# Tuning a minibinder against a flavin-nucleotide-binding protein

Our target was a flavin-nucleotide-binding protein from Micrococcaceae, possibly a single domain of it.

Target sequence: MMFEHPENKPVLTLTEEQCRKLLDNTRHGRFAFADGPKIEIFPINYVRDGDLLYFRTAPGSKLAAAEHGLDVAFETDGILPEQAWSVVVRGVARMVTDTAELDHVRQLGIAPWVPTLKDFFASISIEELSGRHFIFGRQPERDEDGGFRYDPDLKTSEPPRHPDTSRLSRHDGSAN

The 64-residue starting minibinder: DEREEVRKRFEKVIKEFKKEGPKDYEKEKKRLQRAFEESDDPSSANTALVFLEMELEEYEKKLR

Structure prediction before any mutation:
């Protein structure tokens, strides 16, 4: 099994290897950086290659962040009825200008977000890598009398599991 | 549409399992297939596919 939770632990802190596997198996995420006093966040299509996340972008604030070598964040996630995962990368954005590197990156097959005639390539160094995996559990229902009255068709012989609230804050709107 | 494209890829990955694996592995395959069938949108369907692809990779490692 890819994600092995300790018994009765609905939240797993992912290893670096697990985070990298998730990054290898997804192609979309959110790229965030400071633009003066504002925090900007944009969707990007990316590919991980070693310790770098490569993406293509048109001229604009994403490219400017890479041109200026800004400290950035990247996040990607997925949500299912019974489980979810998230991965966050922190690092430095840089524009890809070296000819050999451009030739390599062009072979990675990074999909454009919108078809354009001219795109640039940038990278995000993976300086910090963190991730979580969540297992959701069945919860008993409370009646309005404040007791632990369960639906007659819903019985539990084990303690109910409580969803991790960090998942709610981390996954809000990202799965849609 | 996007969900149908994910479905085709999901079914292709399912077919790449060459033989029945360990019991826990077969349970996870069934869970992921149910999650895909219950998905209403391409994002949820794609998440099920990602997990299935990762399970295939682990399965193949155990066959070696």

The binder sat mainly on its third helix. There, Thr47 and Phe51 covered the target's strands around Leu80 and Trp85, Val50 and Met54 met a target helix bearing Lys21, Leu22 and Asn25, and Glu55 and Glu58 lay against the target's N-terminus. From the binder's second helix, Arg31 formed a salt bridge with target Glu82.

All structures and binding changes here were computed, not measured.

## Mutant 1

Our model estimated that Ala35→Val/Met54→Gln/Glu57→Thr diminished binding. It gave no reliable pose, so the new contacts were unknown. Met54 had nestled against target Met2, Lys21 and Leu22, a largely greasy patch that polar glutamine may suit poorly.

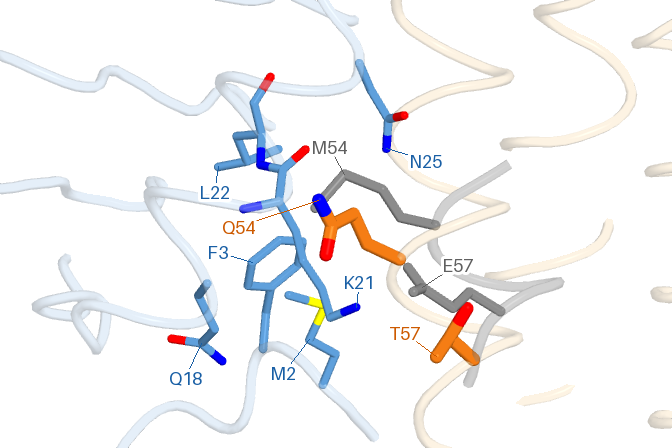
Met54→Gln/Glu57→Thr near target Met2, Lys21 and Leu22, with old side chains gray, new ones orange and target residues blue. In every panel, a dashed line is a polar contact in that particular model; some don't hold up in repeat predictions, and the text doesn't count them.

## Mutant 2

Tyr25→Trp/Glu28→Arg/Val50→Ala/Phe51→Ile was predicted to make a worse binder, and its placement was uncertain. Glu28 had hydrogen-bonded to target Gln83, while Phe51 had touched target Phe3, Leu80, Gln83 and Trp85. Isoleucine, branched close to the backbone, may fit that site awkwardly.

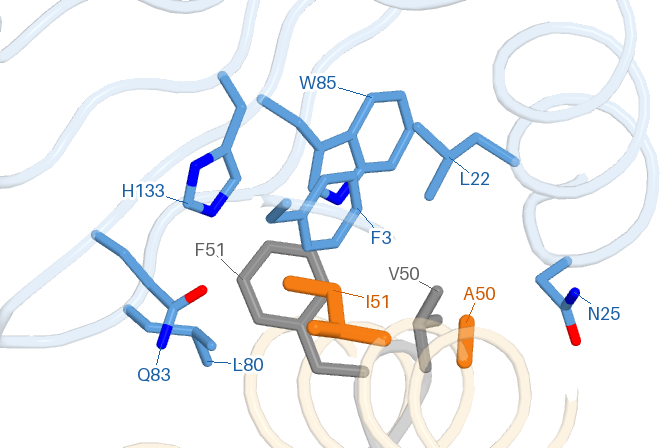
Phe51→Ile/Val50→Ala beside target Phe3, Asn25, Leu80 and Trp85.

## Mutant 3

The Ala35→Gln/Ala48→Pro/Glu58→Asp variant was predicted to underperform the starting design, with no convincing docking. Ala35 had rested on target Leu80, and Glu58 on target Met2. Proline lacks a backbone amide hydrogen and could have distorted the main binding helix.

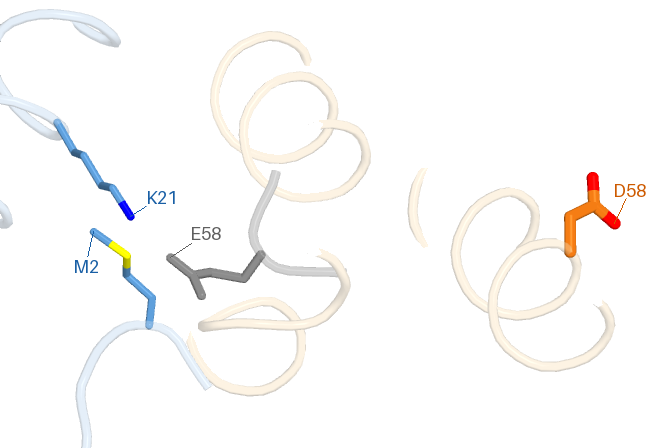
Glu58→Asp near target Met2 and Lys21, with the variant laid onto the earlier pose.

## Mutant 4

The model estimated that Thr47→Tyr/Val50→Leu weakened binding, and it could not place the binder confidently. Thr47 had lain against target Gly78 and Leu80, and Val50 against target Asn25. Both replacements were larger, suggesting crowding.

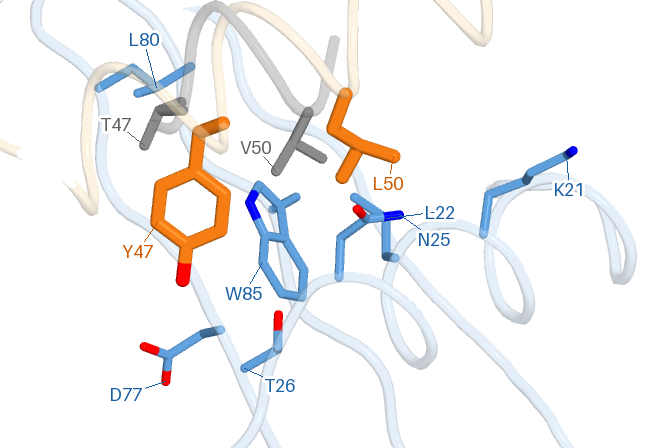
Thr47→Tyr/Val50→Leu near target Asn25, Leu80 and Trp85.

## Mutant 5

Asp24→Met/Arg31→Lys/Glu38→Tyr/Ser44→Trp was modelled as a worse binder, lacking a dependable pose. Lysine kept Arg31's charge but not its forked tip, which pairs well with carboxylates like target Glu82. Alternatively, tryptophan may have been too bulky where Ser44 had grazed target Ile79 and Leu80.

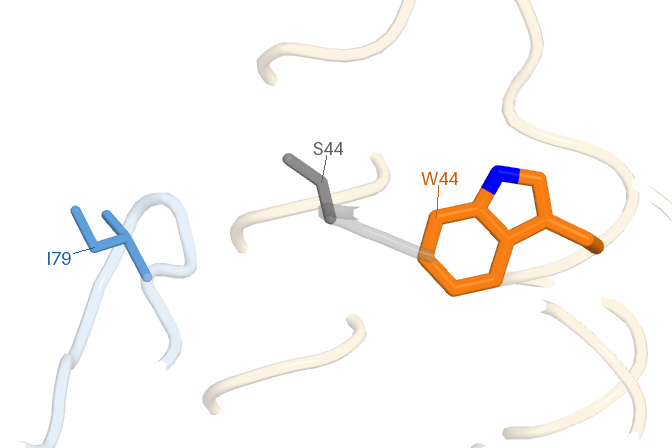
Ser44→Trp beside target Ile79, with the variant superimposed on the earlier pose.

## Mutant 6

The Glu38→Asp/Glu55→Trp variant fell short of the starting design in predicted binding, and its position was unresolved. Glu38 had only brushed target Pro81, whereas Glu55 had leaned on target Met1 and Met2. Tryptophan's double ring may have fitted poorly there.

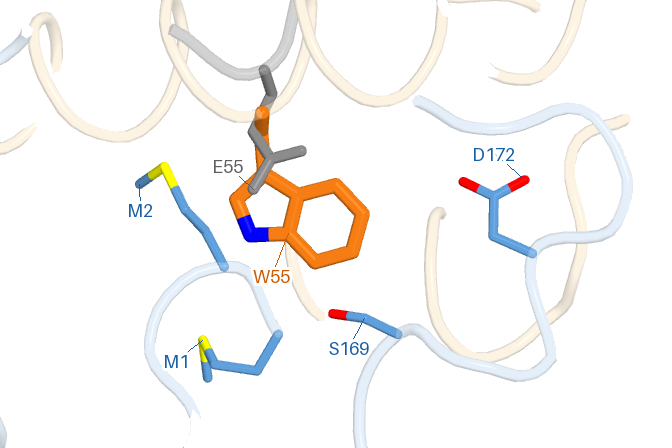
Glu55→Trp near target Met1 and Met2.

## Mutant 7

Our model estimated that Glu28→Asn/Ala48→Phe/Glu57→Arg reduced binding, leaving no trustworthy pose. Asparagine may have been too short for Glu28's hydrogen bond to target Gln83. Phenylalanine could have crowded target Leu80, and arginine brought positive charge near target Lys21.

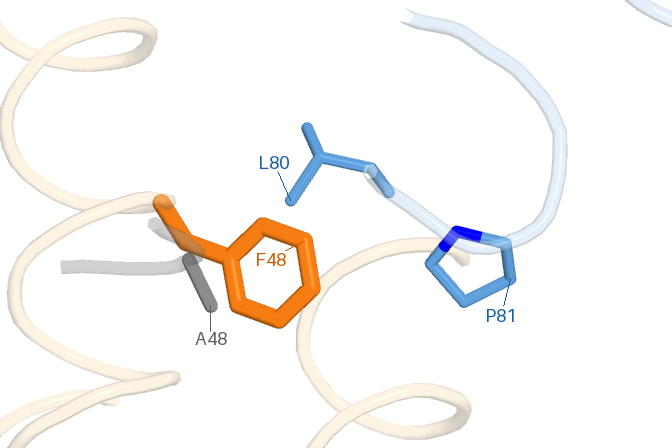
Ala48→Phe beside target Leu80 and Pro81.

## Mutant 8

Tyr25→Leu/Leu32→Val/Phe51→His was predicted to be a worse binder, and no clear arrangement emerged. Tyr25 and Leu32 had scarcely met the target, making position 51 the likelier cause. Histidine kept a ring but added polarity among target Phe3, Leu80 and Trp85.

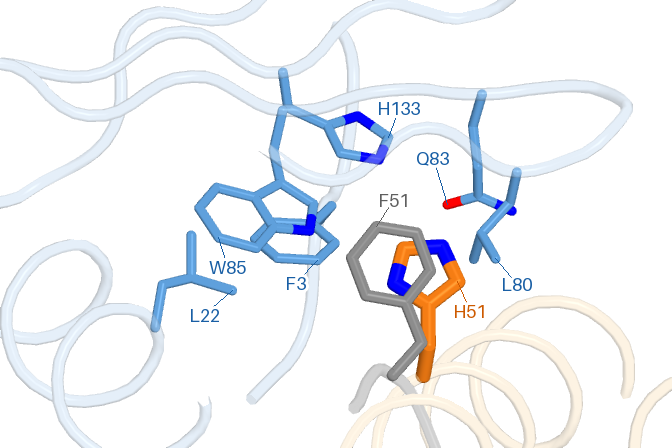
Phe51→His among target Phe3, Leu80, Gln83 and Trp85.

## Mutant 9

The Glu28→Arg/Phe51→Ala/Glu58→Leu variant was predicted to trail the starting design, again without a credible pose. Alanine would leave most of Phe51's space beside target Phe3 and Trp85 empty, though the two glutamate replacements could also have mattered.

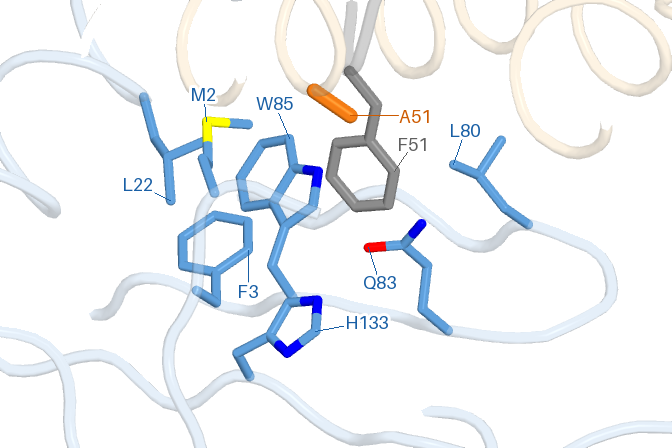
Phe51→Ala near target Phe3, Leu80 and Trp85.

## Mutant 10

The model estimated that Ser43→Gln/Phe51→Leu/Met54→Phe boosted binding. Leu51 gave up target Leu80 but retained Phe3, Gln83 and Trp85, while binder Ala48 picked up Leu80. Phe54 kept methionine's partners and added target Asn25. Gln43 only skimmed target His28.

Both central positions stayed hydrophobic, and shifting the ring one helical turn may have improved the fit. This became the best design so far.

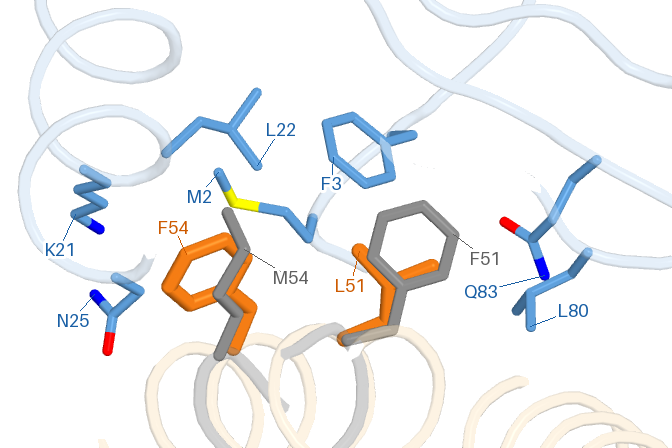
Phe51→Leu/Met54→Phe against target Phe3, Lys21, Leu22 and Asn25.

## Mutant 11

Added to mutant 10, Val6→Ile/Asp24→Glu was predicted to make a better binder, and both mutations were kept. Position 6 had no stable target contact before or after, and Glu24 touched target Met1 just as aspartate had. The contacts did not explain the gain.

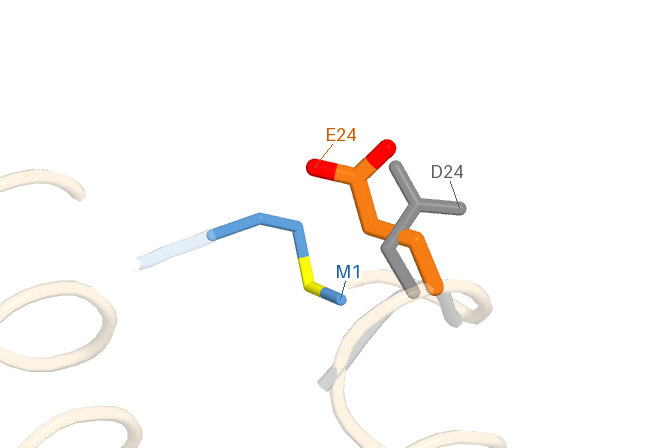
Asp24→Glu beside target Met1.

## Mutant 12

The Gln43→Glu/Asn46→Ile variant was predicted to underperform mutant 11 and was dropped. Glu43 gained contact with target His28, while Ile46, like asparagine, only grazed target Asn25. Elsewhere, binder Arg34 lost a salt bridge to target Glu82 and Phe54 lost contact with target Asn25, perhaps outweighing the gain.

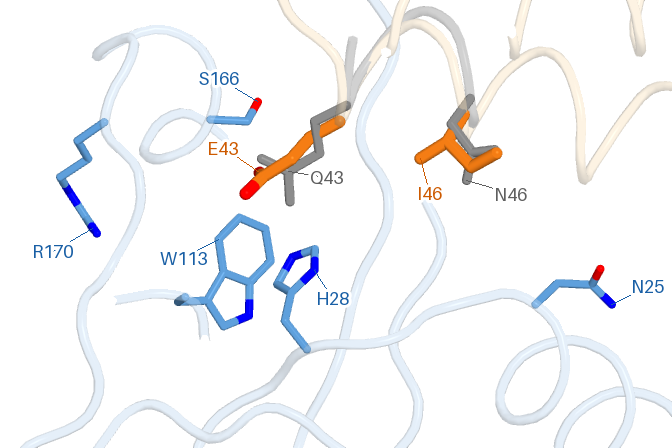
Gln43→Glu/Asn46→Ile near target Asn25 and His28.

## Mutant 13

Our model estimated that Asn46→Ile/Glu55→Tyr/Glu58→Ala strengthened binding over mutant 11, and the pose shifted. The glutamates had lain on target Met1 and Met2, with Glu55 hydrogen-bonding to Met2's backbone. Tyr55 and Ala58 instead met target Phe3, whose ring plausibly preferred uncharged neighbors. Ile46 now pressed against target Asn25, although its presence in mutant 12 showed it was no guarantee of improvement.

Binder Glu24 and Tyr25 let go of target Met1, but new hydrogen bonds joined binder Arg9 to target Asn25, Gln43 to target Asp77's backbone, and Thr47 to target Trp85. This was now the best design so far.

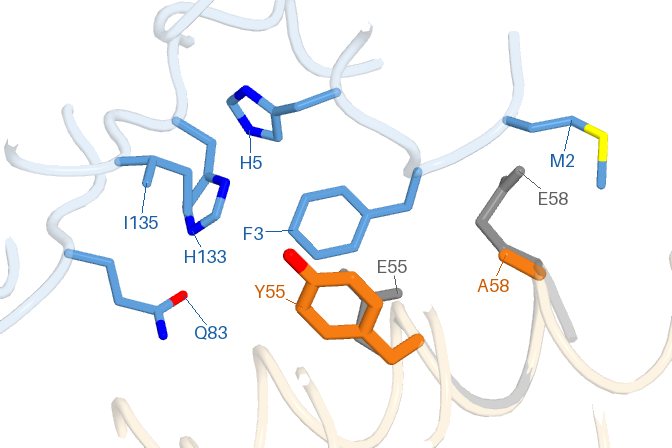
Glu55→Tyr/Glu58→Ala near target Met2 and Phe3, with the old binder laid onto the new pose.

## Mutant 14

Arg31→Asn/Phe54→Ser/Glu57→Gln was modelled as a far worse binder than mutant 13 and had no reliable placement. It removed both the charge that paired with target Glu82 and the ring covering target Phe3, Gln18, Lys21 and Leu22. As in mutant 1, a polar residue at 54 accompanied a predicted decline.

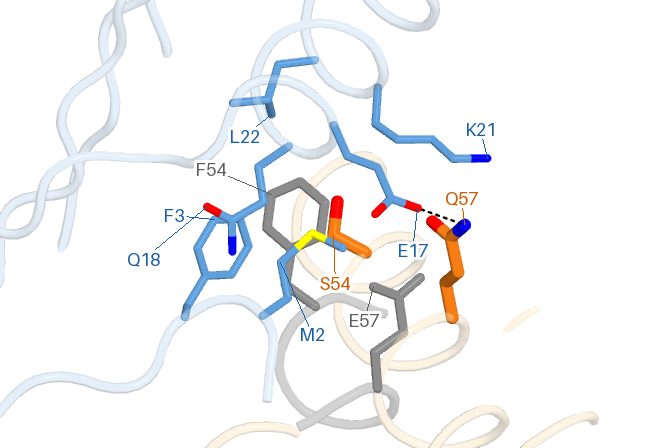
Phe54→Ser/Glu57→Gln near target Phe3, Gln18, Lys21 and Leu22.

## Mutant 15

The Arg31→Tyr/Thr47→Met/Glu53→Asp variant fell far below mutant 13 in predicted binding, with its docking unresolved. Tyrosine could not form Arg31's salt bridge to target Glu82, and methionine lacked the hydroxyl Thr47 offered target Trp85. The shorter aspartate may also have strained position 53's salt bridge with target Lys21.

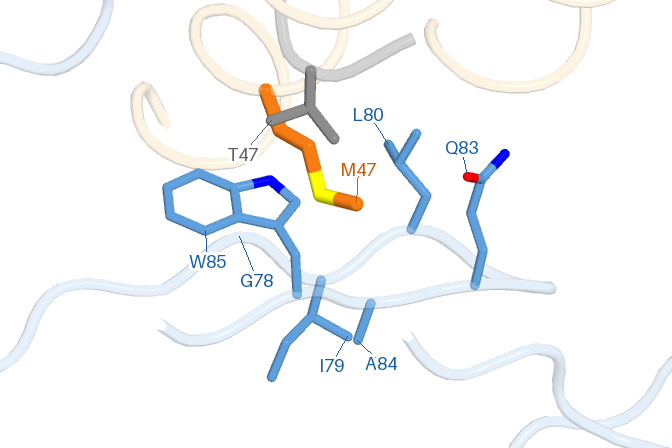
Thr47→Met among target Gly78, Leu80 and Trp85.

## Mutant 16

The model estimated that Leu32→Met/Gln43→Arg/Thr47→His sharply diminished binding relative to mutant 13, and it found no convincing pose. Leu32 had touched target Gln83, and Gln43 had bonded to target Asp77's backbone. Histidine was another larger replacement for Thr47, hinting at limited room beside target Gly78.

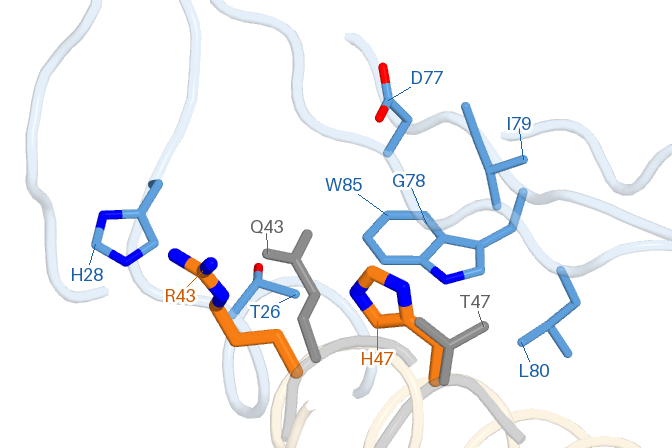
Thr47→His/Gln43→Arg near target Asp77, Gly78 and Trp85, with the variant overlaid on the earlier pose.

## Mutant 17

Ile14→Val/Glu20→Leu/Ser44→Ala/Glu57→Asp was predicted to make a better binder than mutant 13, and all four were kept. Positions 14 and 20 had no lasting target contact. Ala44 only brushed target Leu80, and position 57 traded a glancing contact with target Lys21 for one with Met1.

Binder Gln43 lost its backbone hydrogen bond, and Arg9 came close to the like-charged target Lys21, so the contacts offered no explanation. Alanine and leucine favor helices and may have steadied the binder itself.

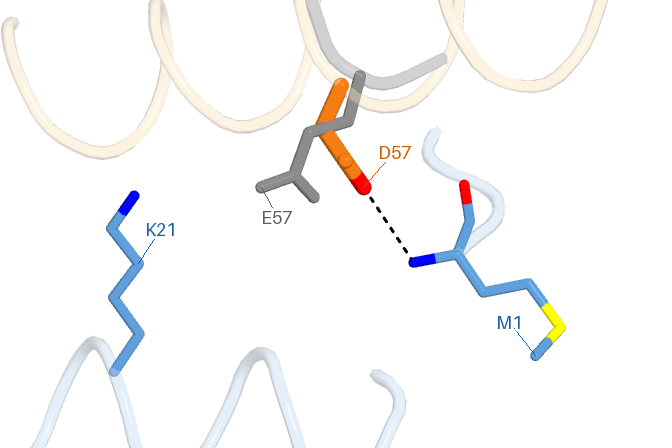
Glu57→Asp near target Met1 and Lys21.

## What this target wants

Mutant 17 was the best design overall, combining the mutations from mutants 10, 11, 13 and 17. Its interface was confidently modelled, and it was predicted to bind far better than the start.

Final sequence: DEREEIRKRFEKVVKEFKKLGPKEYEKEKKRLQRAFEESDDPQAAITALVLLEFYLDAYEKKLR

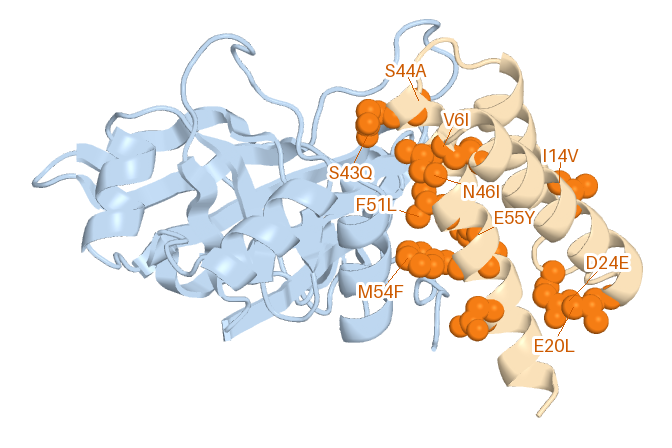
The final complex, with the target pale blue, the binder pale orange and side chains that differ from the start as orange spheres.

Because mutations always came in groups, each preference is an inference. The predictions favor a largely hydrophobic face on the binder's third helix: leucine at 51 against target Phe3, Gln83 and His133, and phenylalanine at 54 across target Phe3, Gln18, Lys21 and Leu22. Tyr55 and a small Ala58 completed the cover over target Phe3, while Ile46 and Val50 met target Asn25. Small residues seem to suit binder positions 35 and 47 beside target Leu80, with Thr47 also hydrogen-bonding to target Trp85.

Around that core, they favor complementary charges: binder Arg31 with target Glu82, Glu53 with target Lys21, and Lys62 with target Glu4.

They argue against bulk at 47, a polar residue at 54, replacing Arg31, and proline within the binding helix. At 51, hydrophobicity alone did not appear sufficient: variants carrying isoleucine or alanine, like the one with histidine, were predicted to bind worse.